A minibinder for a MaoC family dehydratase, step by step

The target is a MaoC family dehydratase from Actinomycetes, possibly a single domain of the full protein. Its binding site is built largely from loops, bordered by parts of helices and a strand.

Target sequence: MKRYARPELLVDEAGGQLGVSDWRPVTQRLVDEFAALTGDRQWIHTDPSRAAASPFGGTIAHGFLIASLVPSLLDEVVTVDGCVLVLNKGVERLSFDAAVPTGSRIRARIGVASARRRPRGYVECVYSSAIEVDGTADAACTMLVRYLYQAATGAAGS

Starting binder, 65 residues: ELRFIPALTPDGGLAVYDKEKKDARYVPPNRPREIEAALDEYIAEASPEERARFEEIRRAHRAAQ

In silico complex, binder last:
Amino acid sequence: MKRYARPELLVDEAGGQLGVSDWRPVTQRLVDEFAALTGDRQWIHTDPSRAAASPFGGTIAHGFLIASLVPSLLDEVVTVDGCVLVLNKGVERLSFDAAVPTGSRIRARIGVASARRRPRGYVECVYSSAIEVDGTADAACTMLVRYLYQAATGAAGS
Amino acid sequence: ELRFIPALTPDGGLAVYDKEKKDARYVPPNRPREIEAALDEYIAEASPEERARFEEIRRAHRAAQ
């Protein structure tokens, strides 16, 4: 866990790696709940019998479910204090490079692609995220996640 | 009637869905001893009909080793 007293300190991390999250199980219950929530009920995610007969050998997680988990996995790697607001402003270069079998464990490898100060006490940080699946060598899902932090105060000066 | 839906994935992993628990288990291919242990657990719980399928998977797993 990396902890920053203020978002401005992220600027010094640009180009670096922050660490990896803990392993998180991707359960069939989680996949079924995401399917119900979003309406994406494709058989490869929700029909174990049909999926077992498929080239995957079993159900797989939605790519967008895996991507949606990145903010909470990122929270296991980095904490930024001194903020009145934190917003996810965008996702870039999202790629689903391998299937995530249901019942697998995943973790996020987090780096800082860029970070810069913005006017009025904002800091923009673009994190790199590579989702690793336990038992495989290559990342299953990669993306850049743009965060906007509003610092709590300008009272300490410039 | 059958509780378990097992398969050996194309890369050699073990995938098993348990209809009773509504839960999936996946053991990746680089853990052959864990695959063997999981098969032992399932065979102990399986009906006679299900055991035949698990034993078929065990043979395929061992042949790939």

The binder presents three strands and their neighboring loops. Its Ile5, Ala7, Pro10 and Tyr17 cover one side of the site, which includes target Gln28, Pro48, Pro55 and Gly57. Binder Ala24 and Tyr26 lie along target Pro101 to Gly103, and the following binder loop reaches target Asp134 and Gly135.

All structures and changes in binding described here come from computation, not experiment. Each step makes one or two replacements in the working design, the best sequence so far, and is judged against it.

Aspartate 23 to arginine with asparagine 30 to leucine: a far worse binder, by prediction. Binder Asp23, on the third strand, only grazes target Thr27 and Gln28, while Asn30 rests on target Gly135 from a loop. The variant cannot be placed reliably on the target, and the effects of the charge reversal and the lost amide cannot be separated. Neither is kept.

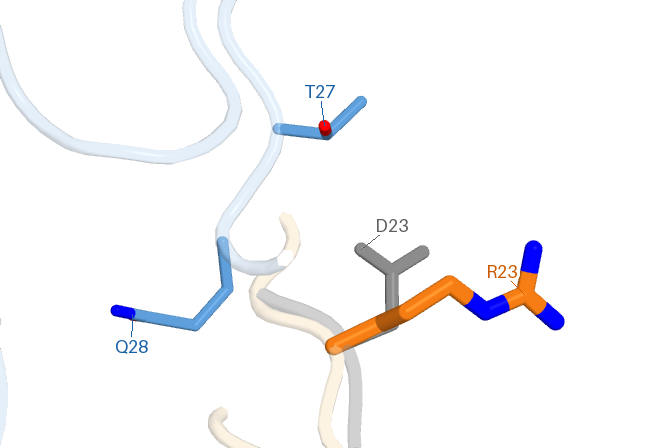
Aspartate 23 (old side chain, gray) to arginine (new, orange), overlaid on the earlier pose, with target Thr27 and Gln28 in blue. Only one of the repeated predictions is pictured each time, with dashes for its possible hydrogen bonds; the description keeps to bonds found in a majority of the models.

With arginine 25 to methionine, the binder is expected to bind about as tightly. On the third strand, Arg25 only brushes target Thr102 and Gly103, and methionine makes no lasting contact. The positive charge here seems to contribute little, and the working design stays as it is.

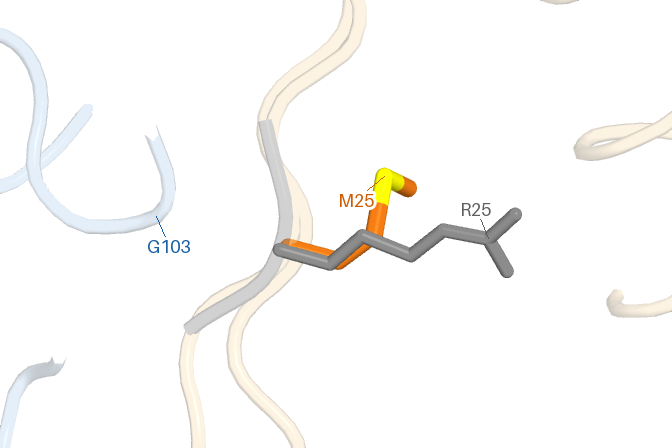
Arginine 25 to methionine, with target Gly103.

Given proline 10 to leucine, the model expects improved binding. Both residues rest on target Pro55 from a binder loop, but Leu10 adds a hydrogen bond between its backbone and that of Pro55, and binder Thr9 now meets target Phe56. Proline has no backbone NH and restricts the shape of a loop, so replacing it plausibly lets the two backbones pair. Leu10 joins the working design.

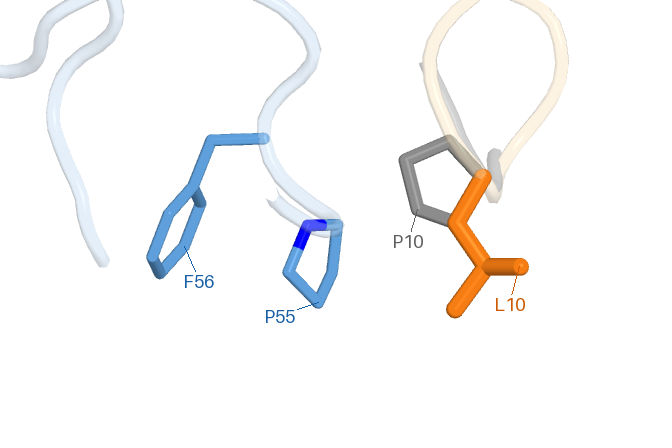
Proline 10 to leucine, with target Pro55 and Phe56.

The next step takes alanine 7 to arginine. Predicted outcome: essentially no change in affinity. Ala7, on the first strand, lies against target Gly57. Arginine keeps that contact, reaches target Ala52 and hydrogen bonds to its backbone, but the bond between binder Leu10 and target Pro55 disappears. Gain and loss may cancel, and Ala7 stays.

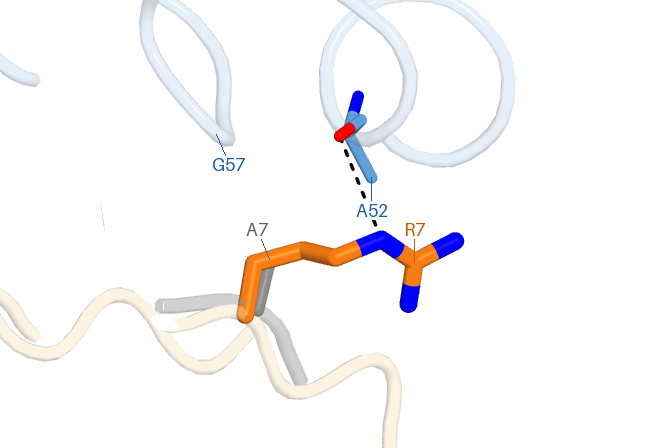
Alanine 7 to arginine, with target Ala52 and Gly57.

The sequence containing tyrosine 17 to tryptophan and asparagine 30 to threonine is predicted to bind far more loosely. Tyr17, on the second strand, sits against target Gln28 and Pro48, and binder Asn30 against target Gly135. No dependable complex emerges for the variant. The larger ring or the branched threonine could be responsible, and both are dropped.

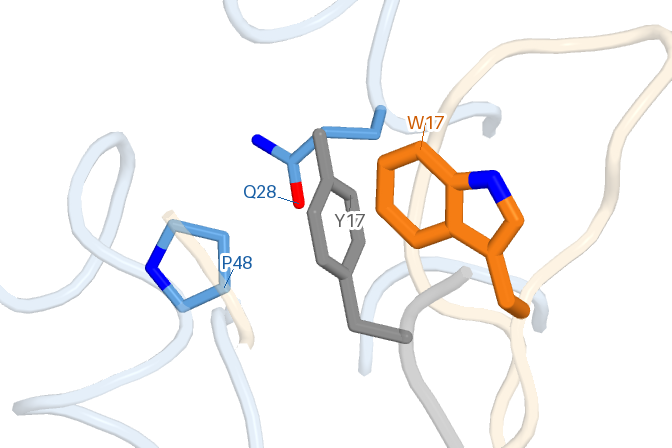
Tyrosine 17 to tryptophan, overlaid on the earlier pose, with target Gln28 and Pro48.

Changing alanine 15 to tryptophan greatly weakens predicted affinity. Ala15, on the second strand, just reaches target Gly57 and Gly58. With tryptophan the model finds no convincing placement, which suggests that the interface as it stands cannot accommodate so large a ring. The working design keeps alanine.

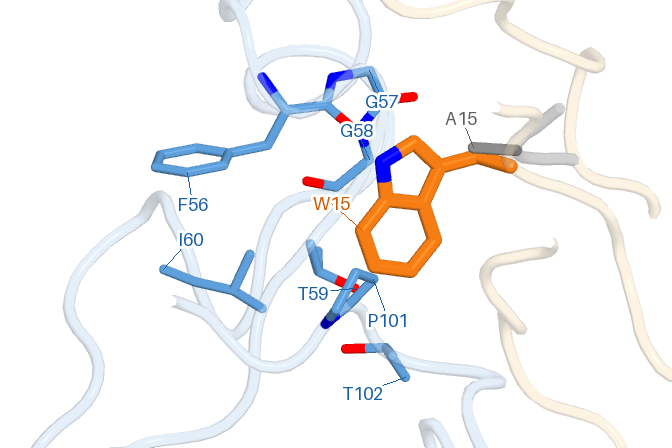
Alanine 15 to tryptophan, overlaid on the earlier pose, with target Phe56 to Ile60, Pro101 and Thr102.

Alanine 7 to tyrosine with alanine 15 to asparagine: a much poorer binder in the model. Both alanines face the target loop around Gly57, where the lack of side chains lets a partner come close. Enlarging both may crowd that approach, but the variant's position is too uncertain to tell, and neither replacement is retained.

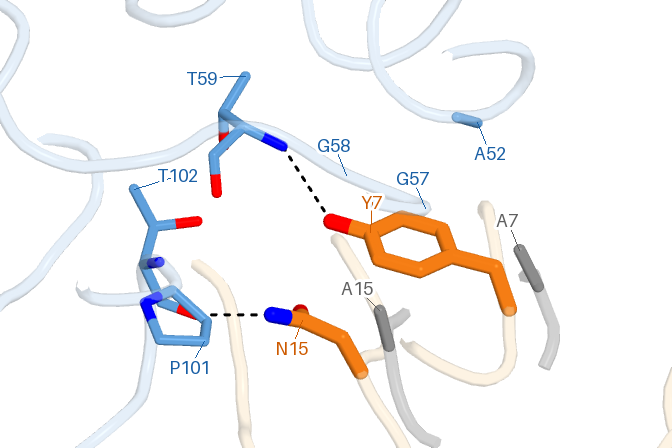
Alanine 7 to tyrosine and alanine 15 to asparagine, with target Ala52, Gly57 to Thr59, Pro101 and Thr102.

With alanine 15 to tryptophan and isoleucine 57 to leucine, the binder is expected to bind far less tightly. Binder Ile57 lies in the second helix and has no stable contact with the target. Again no trustworthy complex forms. Tryptophan alone has the same effect in this working design, so the leucine evidently offers no rescue, and the pair is set aside.

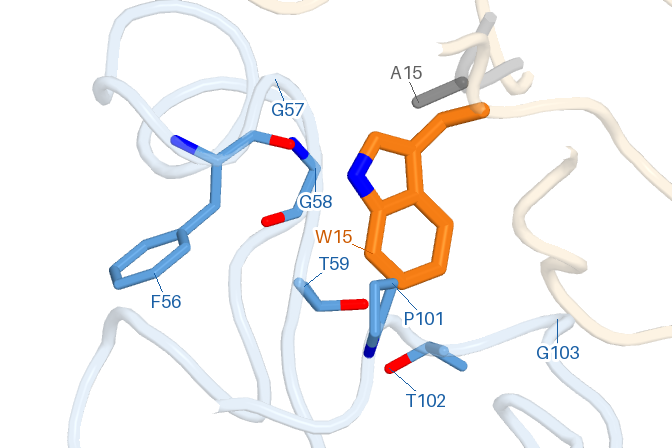
Alanine 15 to tryptophan, overlaid on the earlier pose, with target Phe56 to Thr59 and Pro101 to Gly103.

Given tyrosine 26 to leucine, the model expects sharply diminished binding. Tyr26, on the third strand, lies on target Pro101 and Gly103, and the leucine variant has no well-defined placement. Flat aromatic rings sit well against proline and the exposed backbone of glycine, so a branched aliphatic side chain probably has an unsuitable shape. Leucine is not kept.

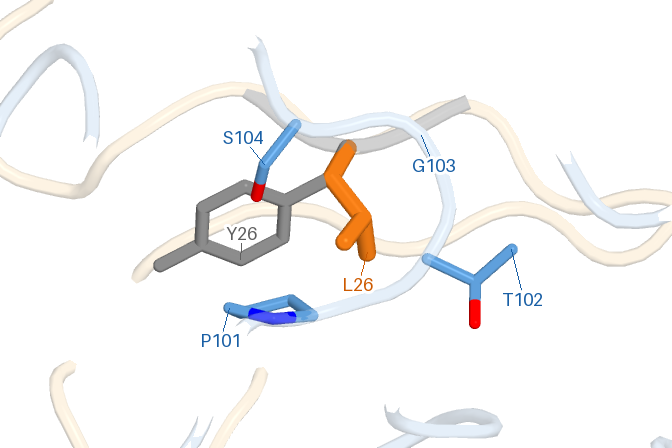
Tyrosine 26 to leucine, overlaid on the earlier pose, with target Pro101 to Ser104.

This step pairs isoleucine 5 to alanine with arginine 25 to glutamine. Predicted outcome: a large loss of affinity. Ile5, on the first strand, presses against target Pro48 and Ser49, which alanine scarcely reaches. Binder position 25 only skims the target before and after. Lost packing at position 5 is the likelier cause, since methionine is tolerated at 25, but this step does not isolate it. Both are discarded.

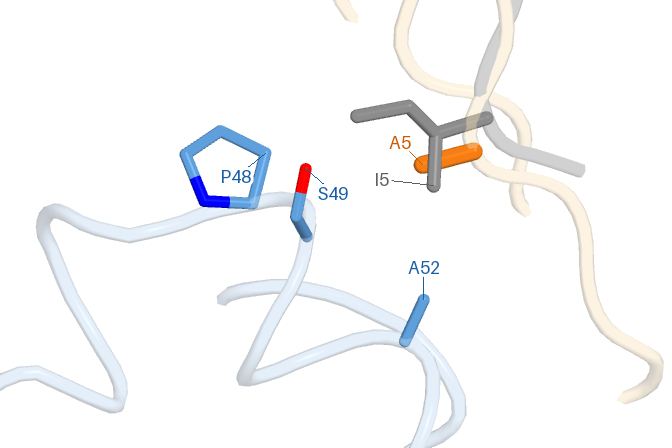
Isoleucine 5 to alanine, with target Pro48, Ser49 and Ala52.

The sequence containing proline 28 to asparagine is predicted to bind more loosely. Pro28, in the loop after the third strand, rests on target Gly135. Asparagine preserves that contact and adds hydrogen bonds to the Gly135 backbone and target Thr136, so the contacts do not explain the loss. Proline's stiffening of the loop may be worth more than those bonds. Pro28 stays.

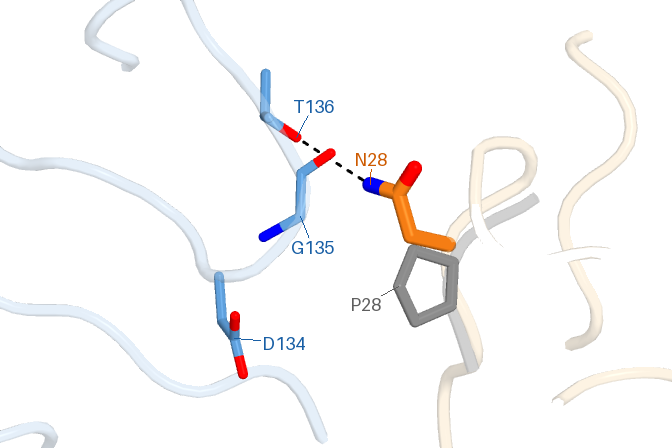
Proline 28 to asparagine, with target Asp134, Gly135 and Thr136.

Changing alanine 24 to serine leaves predicted affinity about where it is. Either small residue sits against target Thr102 from the third strand, and the added hydroxyl gains no hydrogen bond to the target. The working design retains Ala24.

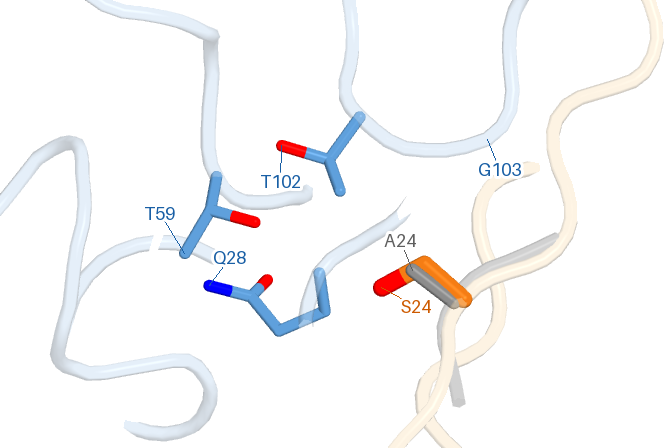
Alanine 24 to serine, with target Gln28, Thr59, Thr102 and Gly103.

Tyrosine 26 to histidine: a better binder, by prediction. Histidine keeps the contact with target Pro101 and gives up the one with Gly103, while binder Ala15 now settles against target Gly57. Unlike leucine, histidine preserves a flat ring, and its smaller size relative to tyrosine may let the neighboring strand draw closer. His26 is carried forward.

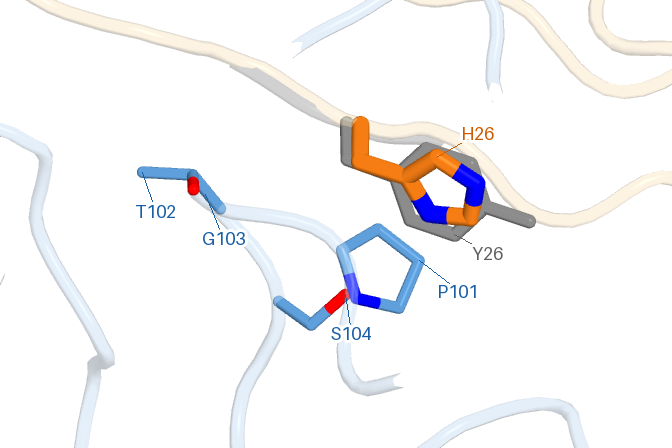
Tyrosine 26 to histidine, with target Pro101 to Ser104.

With leucine 10 to lysine and alanine 15 to tryptophan, the binder is expected to bind more tightly. Where Ala15 meets only target Gly57, Trp15 lies against target Pro48, Ala52, Gly58 and Thr59 and hydrogen bonds to both the backbone and side chain of Thr102. Its broad ring thus links a helix and two loops of the target. Binder Lys10 makes its backbone hydrogen bond to target Phe56, leaving Pro55.

The surroundings adjust too. Binder Ala7 gains target Ala52, binder Thr9 trades target Phe56 for Pro101, and binder Asp23 bonds to the backbone of target Gln28, while binder Asn30 loses a hydrogen bond to the backbone of target Gly135. The earlier tryptophan variants carry Leu10 and Tyr26, so His26, Lys10 or both may be what allows the ring to fit. Both replacements enter the working design, and this step alone cannot divide the credit.

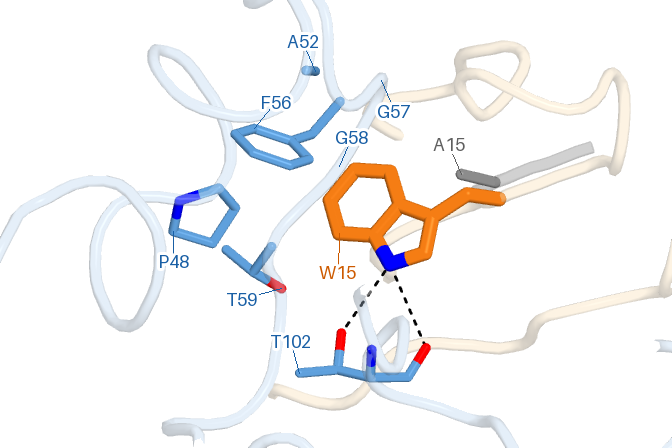
Alanine 15 to tryptophan, with target Pro48, Ala52, Phe56 to Thr59 and Thr102.

Given tryptophan 15 to tyrosine, the model expects diminished binding. Tyrosine lies on target Gly57 and Gly58 and hydrogen bonds to Thr59, but loses Pro48, Ala52 and the bonds to Thr102. Binder Thr9 also leaves target Pro101. A single ring apparently cannot span what the fused rings do, so Trp15 stays.

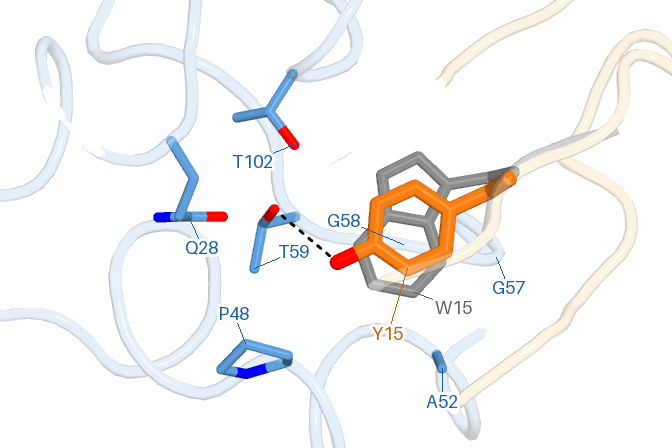
Tryptophan 15 to tyrosine, with target Pro48, Ala52, Gly57 to Thr59 and Thr102.

The next replacement is leucine 8 to arginine. Predicted outcome: little or no change in affinity. On the first strand, both residues have only a glancing contact with target Phe56 and Gly57, which probably explains why such different side chains are interchangeable. Leu8 remains.

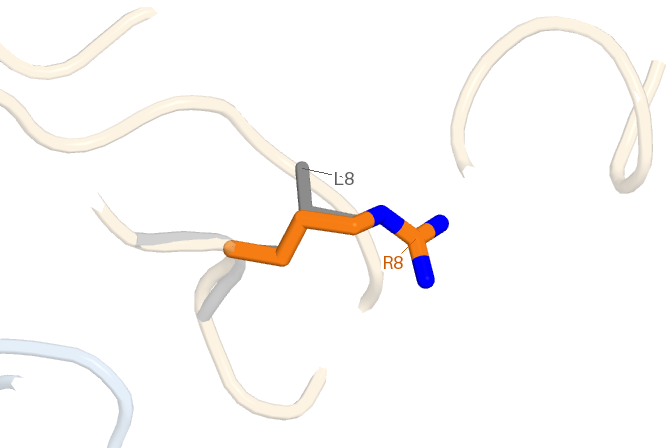
Leucine 8 to arginine, with no target residue near enough to be drawn.

The sequence containing tyrosine 17 to methionine is predicted to hold the target more loosely. Methionine still touches target Pro48 but no longer Gln28. A broad, rigid ring seems better able to cover both than a slender, flexible chain, and Tyr17 is retained.

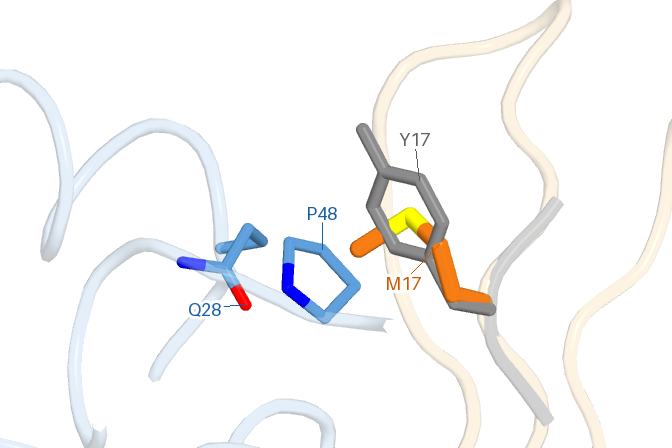
Tyrosine 17 to methionine, with target Gln28 and Pro48.

Changing alanine 24 to glutamate and histidine 26 to tyrosine greatly weakens predicted affinity. In the working design, Ala24 sits against target Thr102, and His26 by now touches target Pro101 and Gly103 and hydrogen bonds to Ser104. The variant cannot be positioned with any certainty. Glutamate may put bulk and charge into a tight spot, or Tyr26 may be incompatible with Trp15, as the earlier tryptophan steps also suggest. Neither replacement is kept.

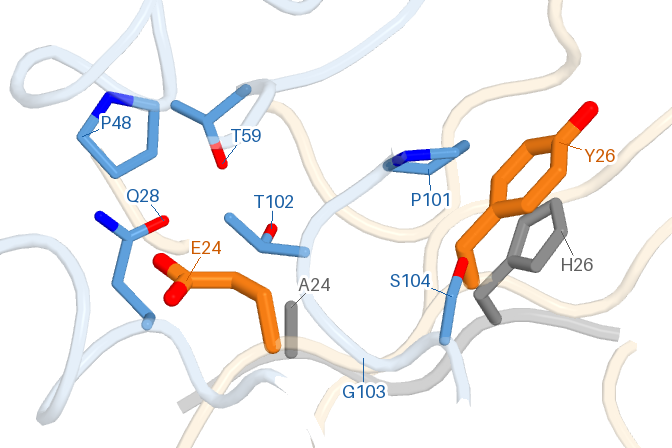
Histidine 26 to tyrosine and alanine 24 to glutamate, overlaid on the earlier pose, with target Gln28, Pro48, Thr59 and Pro101 to Ser104.

Tryptophan 15 to leucine: a far worse binder in the model. Leucine touches only target Gly57 and has no side-chain group for hydrogen bonding. The loss spreads, as binder Ala7, Thr9 and Lys10 give up their links to target Ala52, Pro101 and Phe56, respectively. Tryptophan appears to help seat its neighbors as well as making contacts of its own, and it stays.

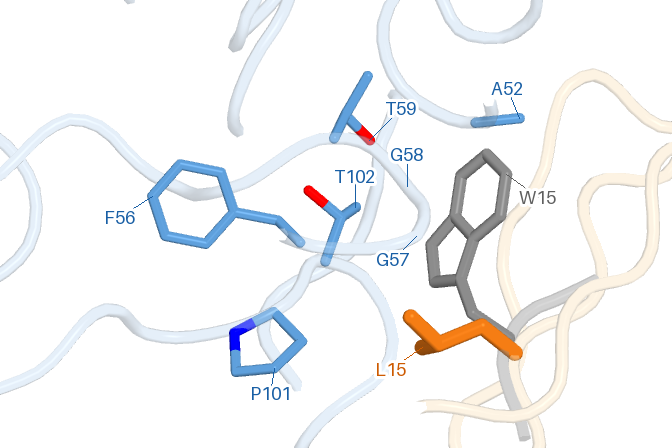
Tryptophan 15 to leucine, with target Ala52, Phe56 to Thr59, Pro101 and Thr102.

The best design overall differs from the start by proline 10 to lysine (by way of leucine), alanine 15 to tryptophan and tyrosine 26 to histidine. It is predicted to bind far better than the starting design, and its interface is modelled with confidence.

Final sequence: ELRFIPALTKDGGLWVYDKEKKDARHVPPNRPREIEAALDEYIAEASPEERARFEEIRRAHRAAQ

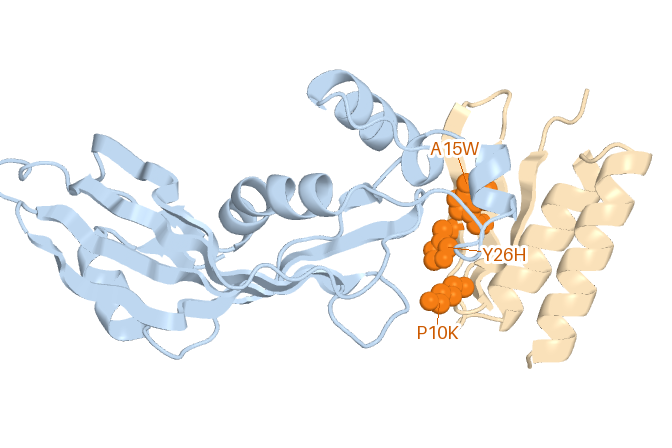
The whole final complex, with the target in pale blue, the binder in pale orange and the side chains that differ from the start as orange spheres.

For this target, the predictions favor an interface centered on three aromatic binder residues. Tryptophan at 15 bridges target Pro48, Ala52, Gly58, Thr59 and Thr102, and in the final setting it outperforms tyrosine and, by a wide margin, leucine. It is favored only alongside His26 and Lys10, so the three are best carried together. Histidine at 26 offers a compact, polar ring to target Pro101, Gly103 and Ser104, and tyrosine at 17 covers target Gln28 and Pro48.

Around that center, the predictions favor a residue at binder position 10 whose backbone can pair with target Pro55 or Phe56, a substantial hydrophobic side chain such as isoleucine at 5, and proline at 28. Small residues suffice at 7 and 24, and binder Arg31 retains its salt bridge to target Asp134. Binder positions 8 and 25 appear to matter little. The predictions argue against aliphatic replacements for the central rings and, less certainly because the evidence comes from paired replacements, against trimming position 5 or placing glutamate at 24. Extra hydrogen bonds at binder positions 7 and 28 bring no predicted gain, which suggests that close fit to this proline- and glycine-rich surface comes first.